Reshaping an antibody against the chi subunit of DNA polymerase III

The surface this antibody Fv covers is formed by an arginine-rich helix, the strands beside it and a short loop, and it mixes positive charge with hydrophobic patches. It belongs to the chi subunit of DNA polymerase III from Gammaproteobacteria. The structures and binding effects described here may be plausible, but all are computed and none is measured.

Target sequence: MTRVDFYILADADPGQRDHYTCRLVEKAWRRGLRIFIHCADEADAAQLDERLWTFRDRAFLPHERSPGSDDTAVVLGSGDQPPATFDLLVNRAPEPPLFFSQFERVAEVVNQDPAVRDPGRRRFAFYRDRGYSLHHHRIEEAAA

Starting antibody: VH: QVQLQESGAEVMKPGASVKISCKATGYTFTSYAMEWVKQRPGHGLEWIGEISPGNGETYYNEKFKGKATFTADTSSNTAYMQLSSLTSEDSAVYYCARDLVRSGYWGQGTTLTVSS VL: DIELTQSPATLSVTPGDSVSLSCRASQSLFWFLHWYQQKSHESPRLLIKYAADLQSGIPSRFSGSGSGTDFTLSINSVETEDFGMYFCQQDINKPFTFGGGTKLEIK

Predicted structure:
């Protein structure tokens, strides 16, 4: 059964949300997971792709845009179905992607911006109403 | 249709123990947590804790640790709450509820009166 | 423990009035704030979940708003069956806690 985790940021800054997303992906990658990042659209995918290369000076996180090679542990896409071999879905789209239940885990990063929060609340209710294993984590403000 | 049927009203003496039952019908008992809530006039509603009948895991509000004990019988789809060492402070209406937020299903309440 | 403070304690209105009930939290709840109605000698009835989601079967004259620490339950055009107690409840952190309630009564 798919496990869903919501990470709730204390601010409304889109840069901090992207940064936290990158750190979450890096942590999962270091643990040997394969990660698919489902972006809201191609613009979101391009922006996060750039951030993954630059979010930490010494960080080097191998990743590709979908369709990626079968060997890459981190793939970003929008709209297309992922390969069946991925472990973690990081969702950035306003609706749960139709393929979310193929994953062992789904991660959702939300913040205080109504444009992020309100769709996130609807996704949270969607998962809970269907009986998925659902957890939330309040992320305290990292020093501004 | 989901129904939660609690056991009937109880009148008890101080120092006794009581076991309140909550029989669940109309859903898969092991798929949802069972919550217990206390209501006294003047003290509002207090969450006592929960049991997950599928694996027997419990969580107690610290205020009720040592007072309340939860069990569940999956063969009869019944959750139980035992209250020990009763005092007049335990006089209240006690509710079971399925997963407070997701479903909105509550038992009818069990009135407990503790008097000497 | 997260403290929930409801105001006013009592609200006296005439059927047809529109009202707002307040719930304030001692810590941020994000959207983990829920509203219940309780009439005399009845179990609590879930009205609103996750700050703003109307529970199935609840009339559309009920609505919820707010986030963080300040939440509001609104009733547009109160009907006679709406009189009773209203409670807010949080489930962001255990132990789950309830507000002290607002009594909605006929003027």

H: and L: mark the binder's heavy and light chains, and residues without a prefix are the target's. Numbering is sequential along each chain and follows no antibody scheme.

At the start, L:Phe30, L:Trp31 and L:Phe32 of CDR-L1 spread over Phe6, Ile8, Val110 and Phe124. L:Tyr50 of CDR-L2 lies against the helix, while CDR-H3 reaches Arg128. Each mutant is made from, and compared with, the best design so far, called the reference.

The binder is first changed by H:Arg102→Met, L:Tyr50→Lys and L:Asp91→Leu. What follows for predicted binding is a large impairment. In the reference, H:Arg102 hydrogen-bonds to the Arg128 backbone, L:Tyr50 rests on Arg121, Phe124 and Ala125, and L:Asp91 grazes Arg128 and His136. The mutant cannot be placed reliably, so its contacts are unknown. A lysine among the helix's arginines may be repelled.

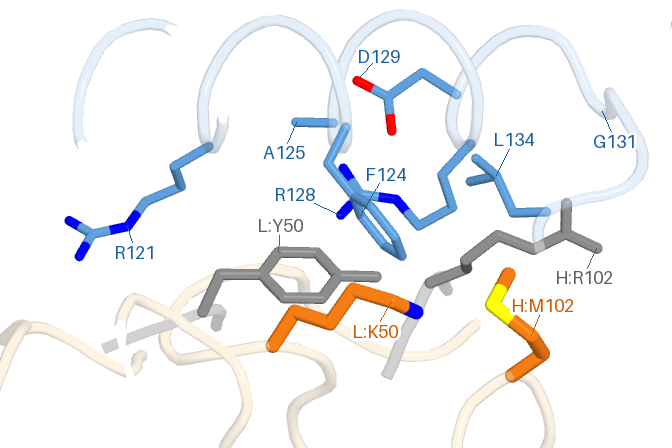
L:Tyr50→Lys and H:Arg102→Met near Arg121, Phe124 and Arg128, with old side chains gray, new ones orange and target residues blue. The close-ups each come from a single predicted structure, whose polar contacts are dashed; only those that persist from model to model count as bonds in the text.

The L:Ser28→Asn, L:Phe30→Leu and L:Ala52→Leu mutant is built from the same reference, and it is predicted to be the weaker binder. L:Ser28 and L:Ala52 only brush the target, whereas L:Phe30 fills a site lined by Ile8, Val110, Asn111, Gln112 and Arg117. A shorter, branched leucine may fill it less well, though there is no dependable model to check.

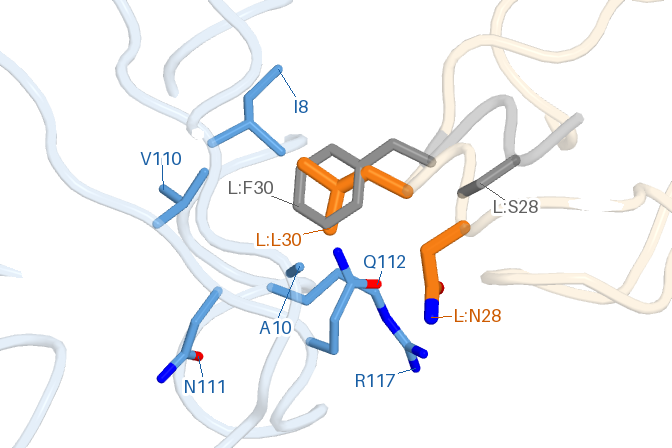
L:Phe30→Leu and L:Ser28→Asn beside Ile8, Val110, Gln112 and Arg117.

For H:Val101→Gln, L:Phe30→Met and L:Asn93→Asp, computed affinity improves over the reference. The flexible, nonpolar L:Met30 keeps the neighbours that phenylalanine had, and H:Gln101 makes no lasting contact. In CDR-L3, L:Asp93 turns a glancing touch on Arg138 into a salt bridge, a plausible source of the gain despite the like charge of nearby Glu140. Elsewhere, hydrogen bonds form to Gln112, Arg121 and His136, while L:Lys49 loses its salt bridge to Asp129. This mutant becomes the reference.

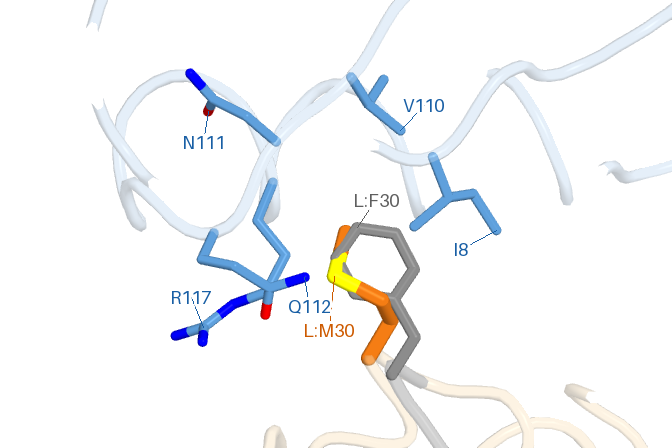
L:Phe30→Met among Ile8, Val110, Asn111, Gln112 and Arg117.

With L:Met30→Phe and L:Ile92→Asn, the binder is expected to be far looser than the reference. L:Ile92 normally leans on Ile8 and Arg138 while its backbone bonds to His136, and the mutant finds no settled position. Because the starting design accommodates L:Phe30, suspicion falls on the polar asparagine, which would suit Ile8 poorly.

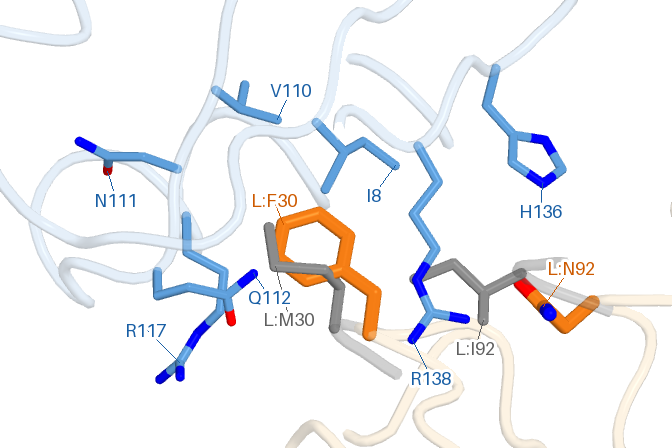
L:Met30→Phe and L:Ile92→Asn with Ile8, Val110, His136 and Arg138.

The set L:Ser28→Lys, L:Tyr50→Trp and L:Ala52→Tyr greatly underperforms the reference in predicted binding. Beforehand, L:Ser28 hydrogen-bonds to Gln112, L:Tyr50 lies on Phe124 and Arg128, and L:Ala52 just reaches Arg121. No trustworthy complex emerges afterward. The larger rings may crowd the helix, and lysine brings positive charge toward an already basic surface.

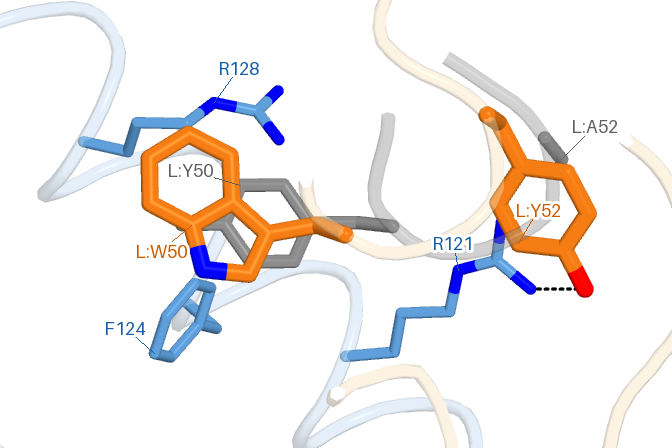
L:Tyr50→Trp and L:Ala52→Tyr facing Arg121, Phe124 and Arg128.

The binder is next changed by H:Tyr32→His, L:Ala52→Val and L:Asp91→Met. What follows is an enhancement of predicted binding, which the contacts do little to explain. H:His32 has no stable contact, L:Val52 still only skims Arg121, and L:Met91 keeps the same backbone hydrogen bond to His136. Elsewhere, H:Arg102 gains a bond to the Leu134 backbone, and L:Lys49 is no longer close to the like-charged Arg128. All three changes are carried forward.

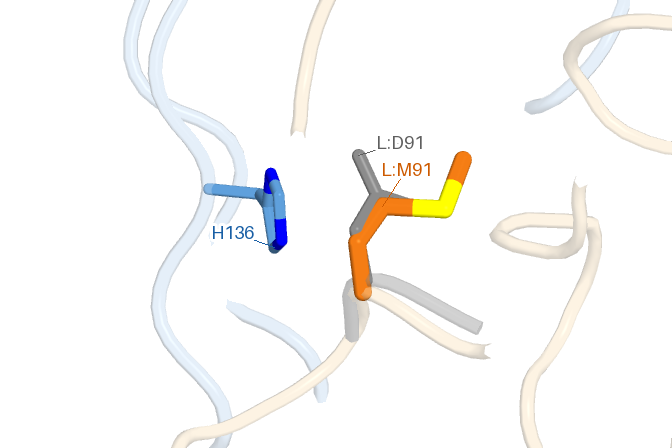
L:Asp91→Met next to His136.

Built from this new reference, the L:Ile92→Val and L:Asp93→Asn mutant is predicted to be much the weaker binder. Both changes look conservative, yet one shortens the side chain resting on Ile8 and the other removes the charge paired with Arg138. Either loss could matter, and the mutant's placement is too uncertain to say more.

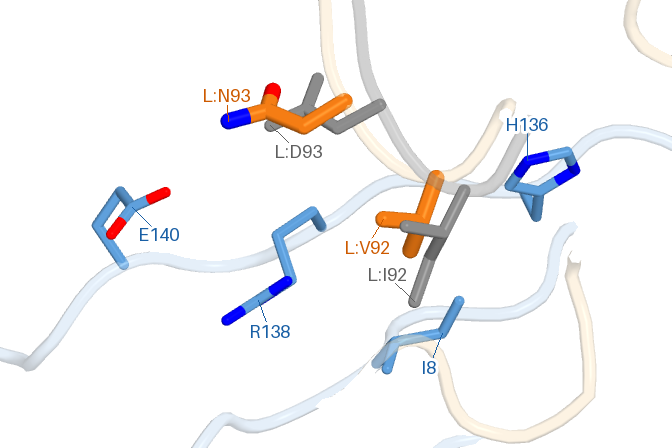
L:Ile92→Val and L:Asp93→Asn near Ile8, His136, Arg138 and Glu140.

For L:Met30→Arg, L:Met91→Trp and L:Asp93→Pro, computed affinity declines steeply from the reference. With no reliable bound structure, the reasons must be inferred. Arginine would put a charge against Ile8 and Val110, close to Arg117. Proline cannot keep the Arg138 salt bridge, and either it or the bulky tryptophan could distort the loop that bonds to His136.

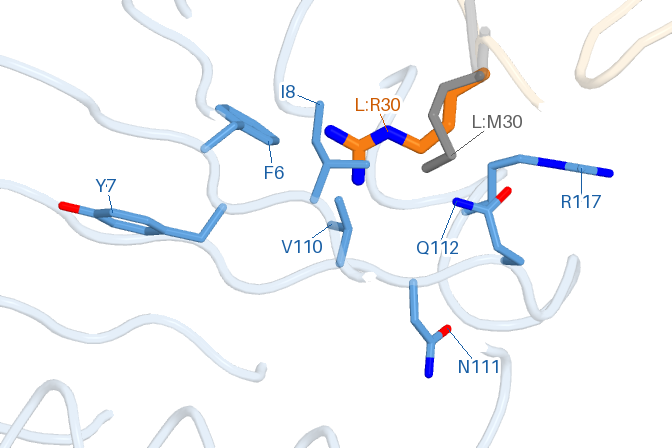
L:Met30→Arg, laid onto the reference's pose, among Ile8, Val110 and Arg117.

With L:Met30→His and L:Asp93→Glu, binding is expected to be far looser than in the reference. The model again leaves the binder's position unresolved. Histidine is more polar and rigid than methionine, perhaps a poor match for Ile8 and Val110. Glutamate keeps the negative charge, but its extra length may misalign it with Arg138 or bring it nearer Glu140.

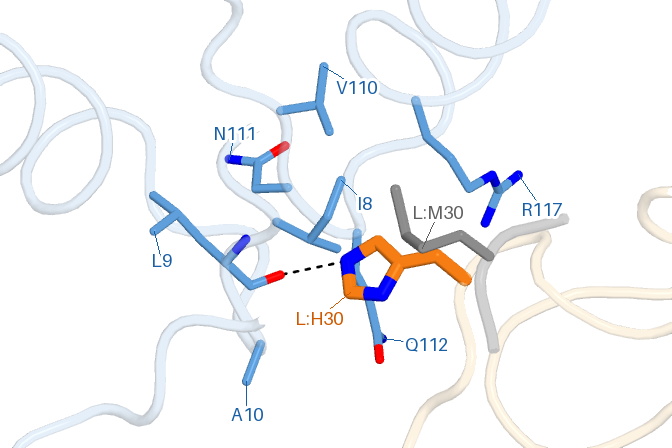
L:Met30→His beside Ile8, Val110, Asn111 and Arg117.

The pair H:Ser103→Asp and L:Gln27→His outperforms the reference in predicted binding. L:His27 lies against Arg138, where glutamine made a hydrogen bond. Neither H:Ser103 nor H:Asp103 holds a steady contact, and H:Arg102 loses its bond to Leu134. These contacts offer no clear explanation, although added negative charge might complement the basic surface from a distance. Both changes join the reference.

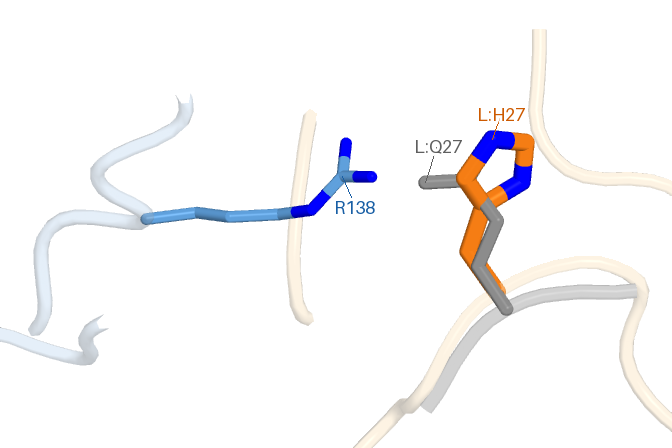
L:Gln27→His next to Arg138.

The updated binder is changed by L:Ile92→Val and L:Asp93→Asn, a pair already tried in an earlier background. Predicted binding is again greatly impaired, and this time the new contacts can be read. L:Val92 still touches Arg138 but loses Ile8 and the backbone bond to His136. L:Asn93 merely grazes Arg138, with no salt bridge. Small side-chain changes can apparently cost a backbone interaction too.

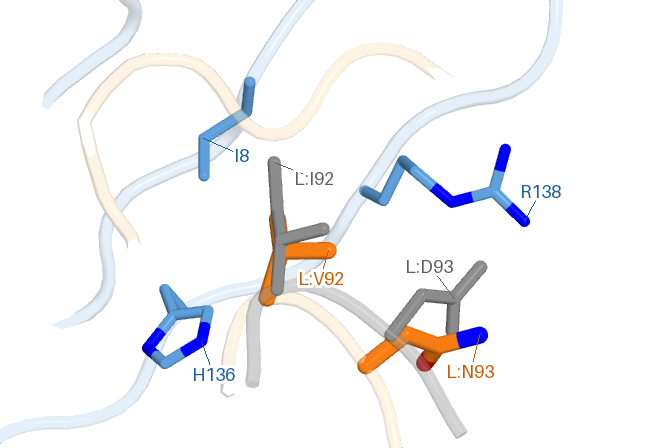
L:Ile92→Val and L:Asp93→Asn with Ile8, His136 and Arg138.

The L:Ser28→Ile, L:Tyr50→Val and L:Asp93→Gln mutant, built from the same reference, is modelled as the weaker binder. L:Ile28 gives up the hydrogen bond to Gln112, L:Val50 keeps Phe124 but trades Arg128 for Arg121, and L:Gln93 offers Arg138 a neutral hydrogen bond in place of a salt bridge. New contacts from H:Arg102 and a salt bridge between L:Asp53 and Arg121 do not appear to compensate.

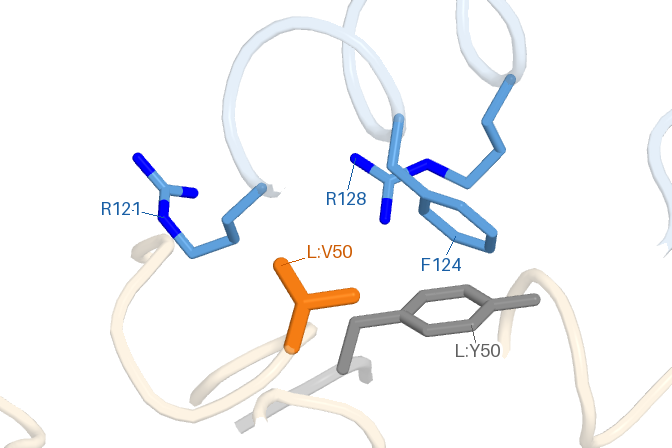
L:Tyr50→Val facing Arg121, Phe124 and Arg128.

For H:Gln101→Leu, L:Tyr50→Arg and L:Ile92→Pro, computed affinity falls far below the reference. In the reference H:Gln101 now rests on His136, but the mutant yields no credible arrangement to compare. L:Arg50 would face the like charge of Arg128. Proline lacks a backbone NH and restricts the loop, so it could disrupt the bond that L:Ile92 makes to His136.

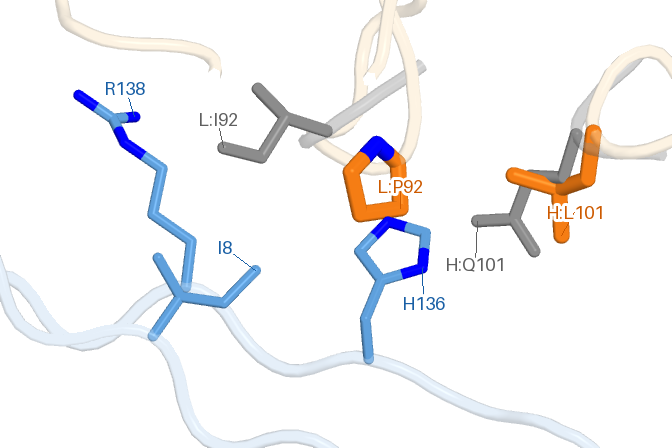
L:Ile92→Pro and H:Gln101→Leu, laid onto the reference's pose, near Ile8, His136 and Arg138.

With L:Tyr50→Thr, L:Met91→Asp and L:Asp93→Ser, the binder is expected to be much looser than the reference. L:Thr50 still touches Phe124 and hydrogen-bonds to Arg128, and L:Asp91 retains the backbone bond to His136. However, L:Ser93 hardly reaches Arg138, L:Ile92 loses its own bond to His136, and L:Met30 shifts from Val110 to Gln112. This pattern suggests a poorer hold on the strands.

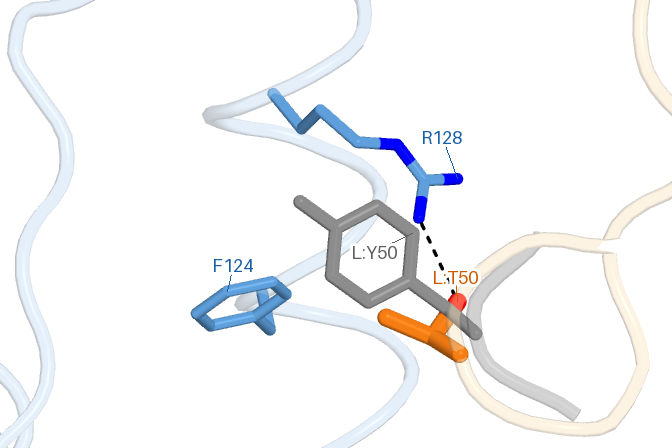
L:Tyr50→Thr beside Phe124 and Arg128.

The pair H:Arg102→Phe and L:Tyr50→His outperforms the reference in predicted binding. H:Arg102 has no persistent contact by this stage, whereas H:Phe102 settles against Phe124, Arg128 and Leu134. L:His50 keeps a ring on Phe124 and hydrogen-bonds to Arg128, which L:Lys49 and L:Asp53 now also touch. Exchanging an idle positive charge for hydrophobic contact plausibly helps, though neither change is tested alone. Both are kept.

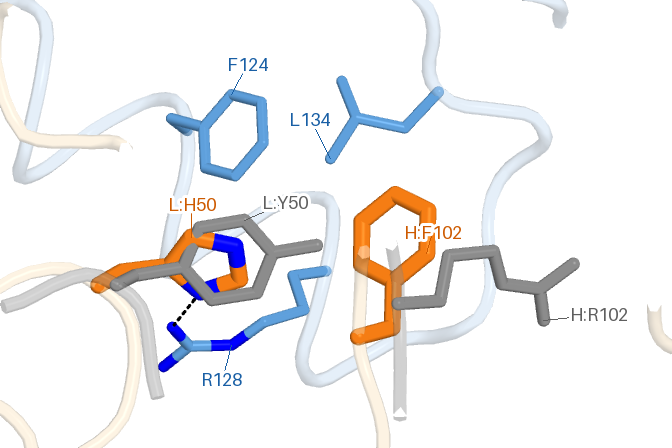
L:Tyr50→His and H:Arg102→Phe with Phe124, Arg128 and Leu134.

This mutant is the best design overall, with a confidently modelled interface and predicted binding far better than at the start. It carries H:Tyr32→His, H:Val101→Gln, H:Arg102→Phe, H:Ser103→Asp, L:Gln27→His, L:Phe30→Met, L:Tyr50→His, L:Ala52→Val, L:Asp91→Met and L:Asn93→Asp.

Final antibody: VH: QVQLQESGAEVMKPGASVKISCKATGYTFTSHAMEWVKQRPGHGLEWIGEISPGNGETYYNEKFKGKATFTADTSSNTAYMQLSSLTSEDSAVYYCARDLQFDGYWGQGTTLTVSS VL: DIELTQSPATLSVTPGDSVSLSCRASHSLMWFLHWYQQKSHESPRLLIKHAVDLQSGIPSRFSGSGSGTDFTLSINSVETEDFGMYFCQQMIDKPFTFGGGTKLEIK

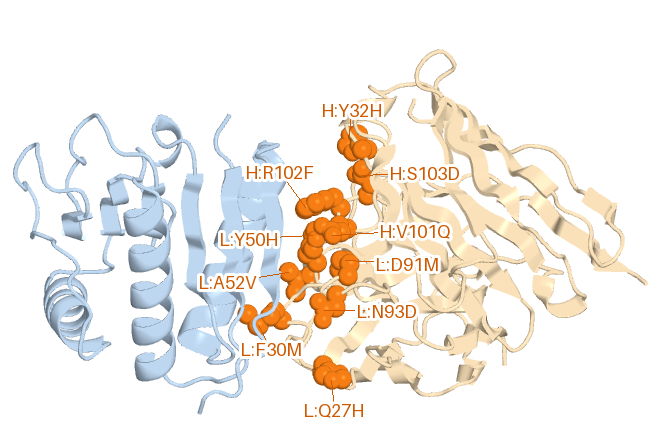
The whole final complex, with the target pale blue, the binder pale orange and side chains that differ from the start as orange spheres.

Against this target, the predictions favor a hydrophobic centre with polar and acidic partners for the surrounding arginines. Flexible, nonpolar L:Met30 covers Ile8 and Val110, while the aromatic L:Trp31 and L:Phe32, never varied, share Phe124. Along the helix, the favored combination is a hydrophobic ring at H:Phe102 and a compact, hydrogen-bonding ring at L:His50, with L:Asp53 pairing with Arg128. Along the strands, it is L:Ile92 reaching Ile8, backbone bonds from L:Met91 and L:Ile92 to His136, and the short acid L:Asp93 meeting Arg138. The small, polar L:Ser28 and L:Ser67 bond to Gln112 and Arg117.

The predictions disfavor mutants that replace L:Ile92 or L:Asp93, enlarge L:Ser28, put a polar or charged residue in place of L:Met30, or bring lysine, arginine or tryptophan to the site of L:His50. Because every mutant combines several changes, each of these single-position preferences remains an inference.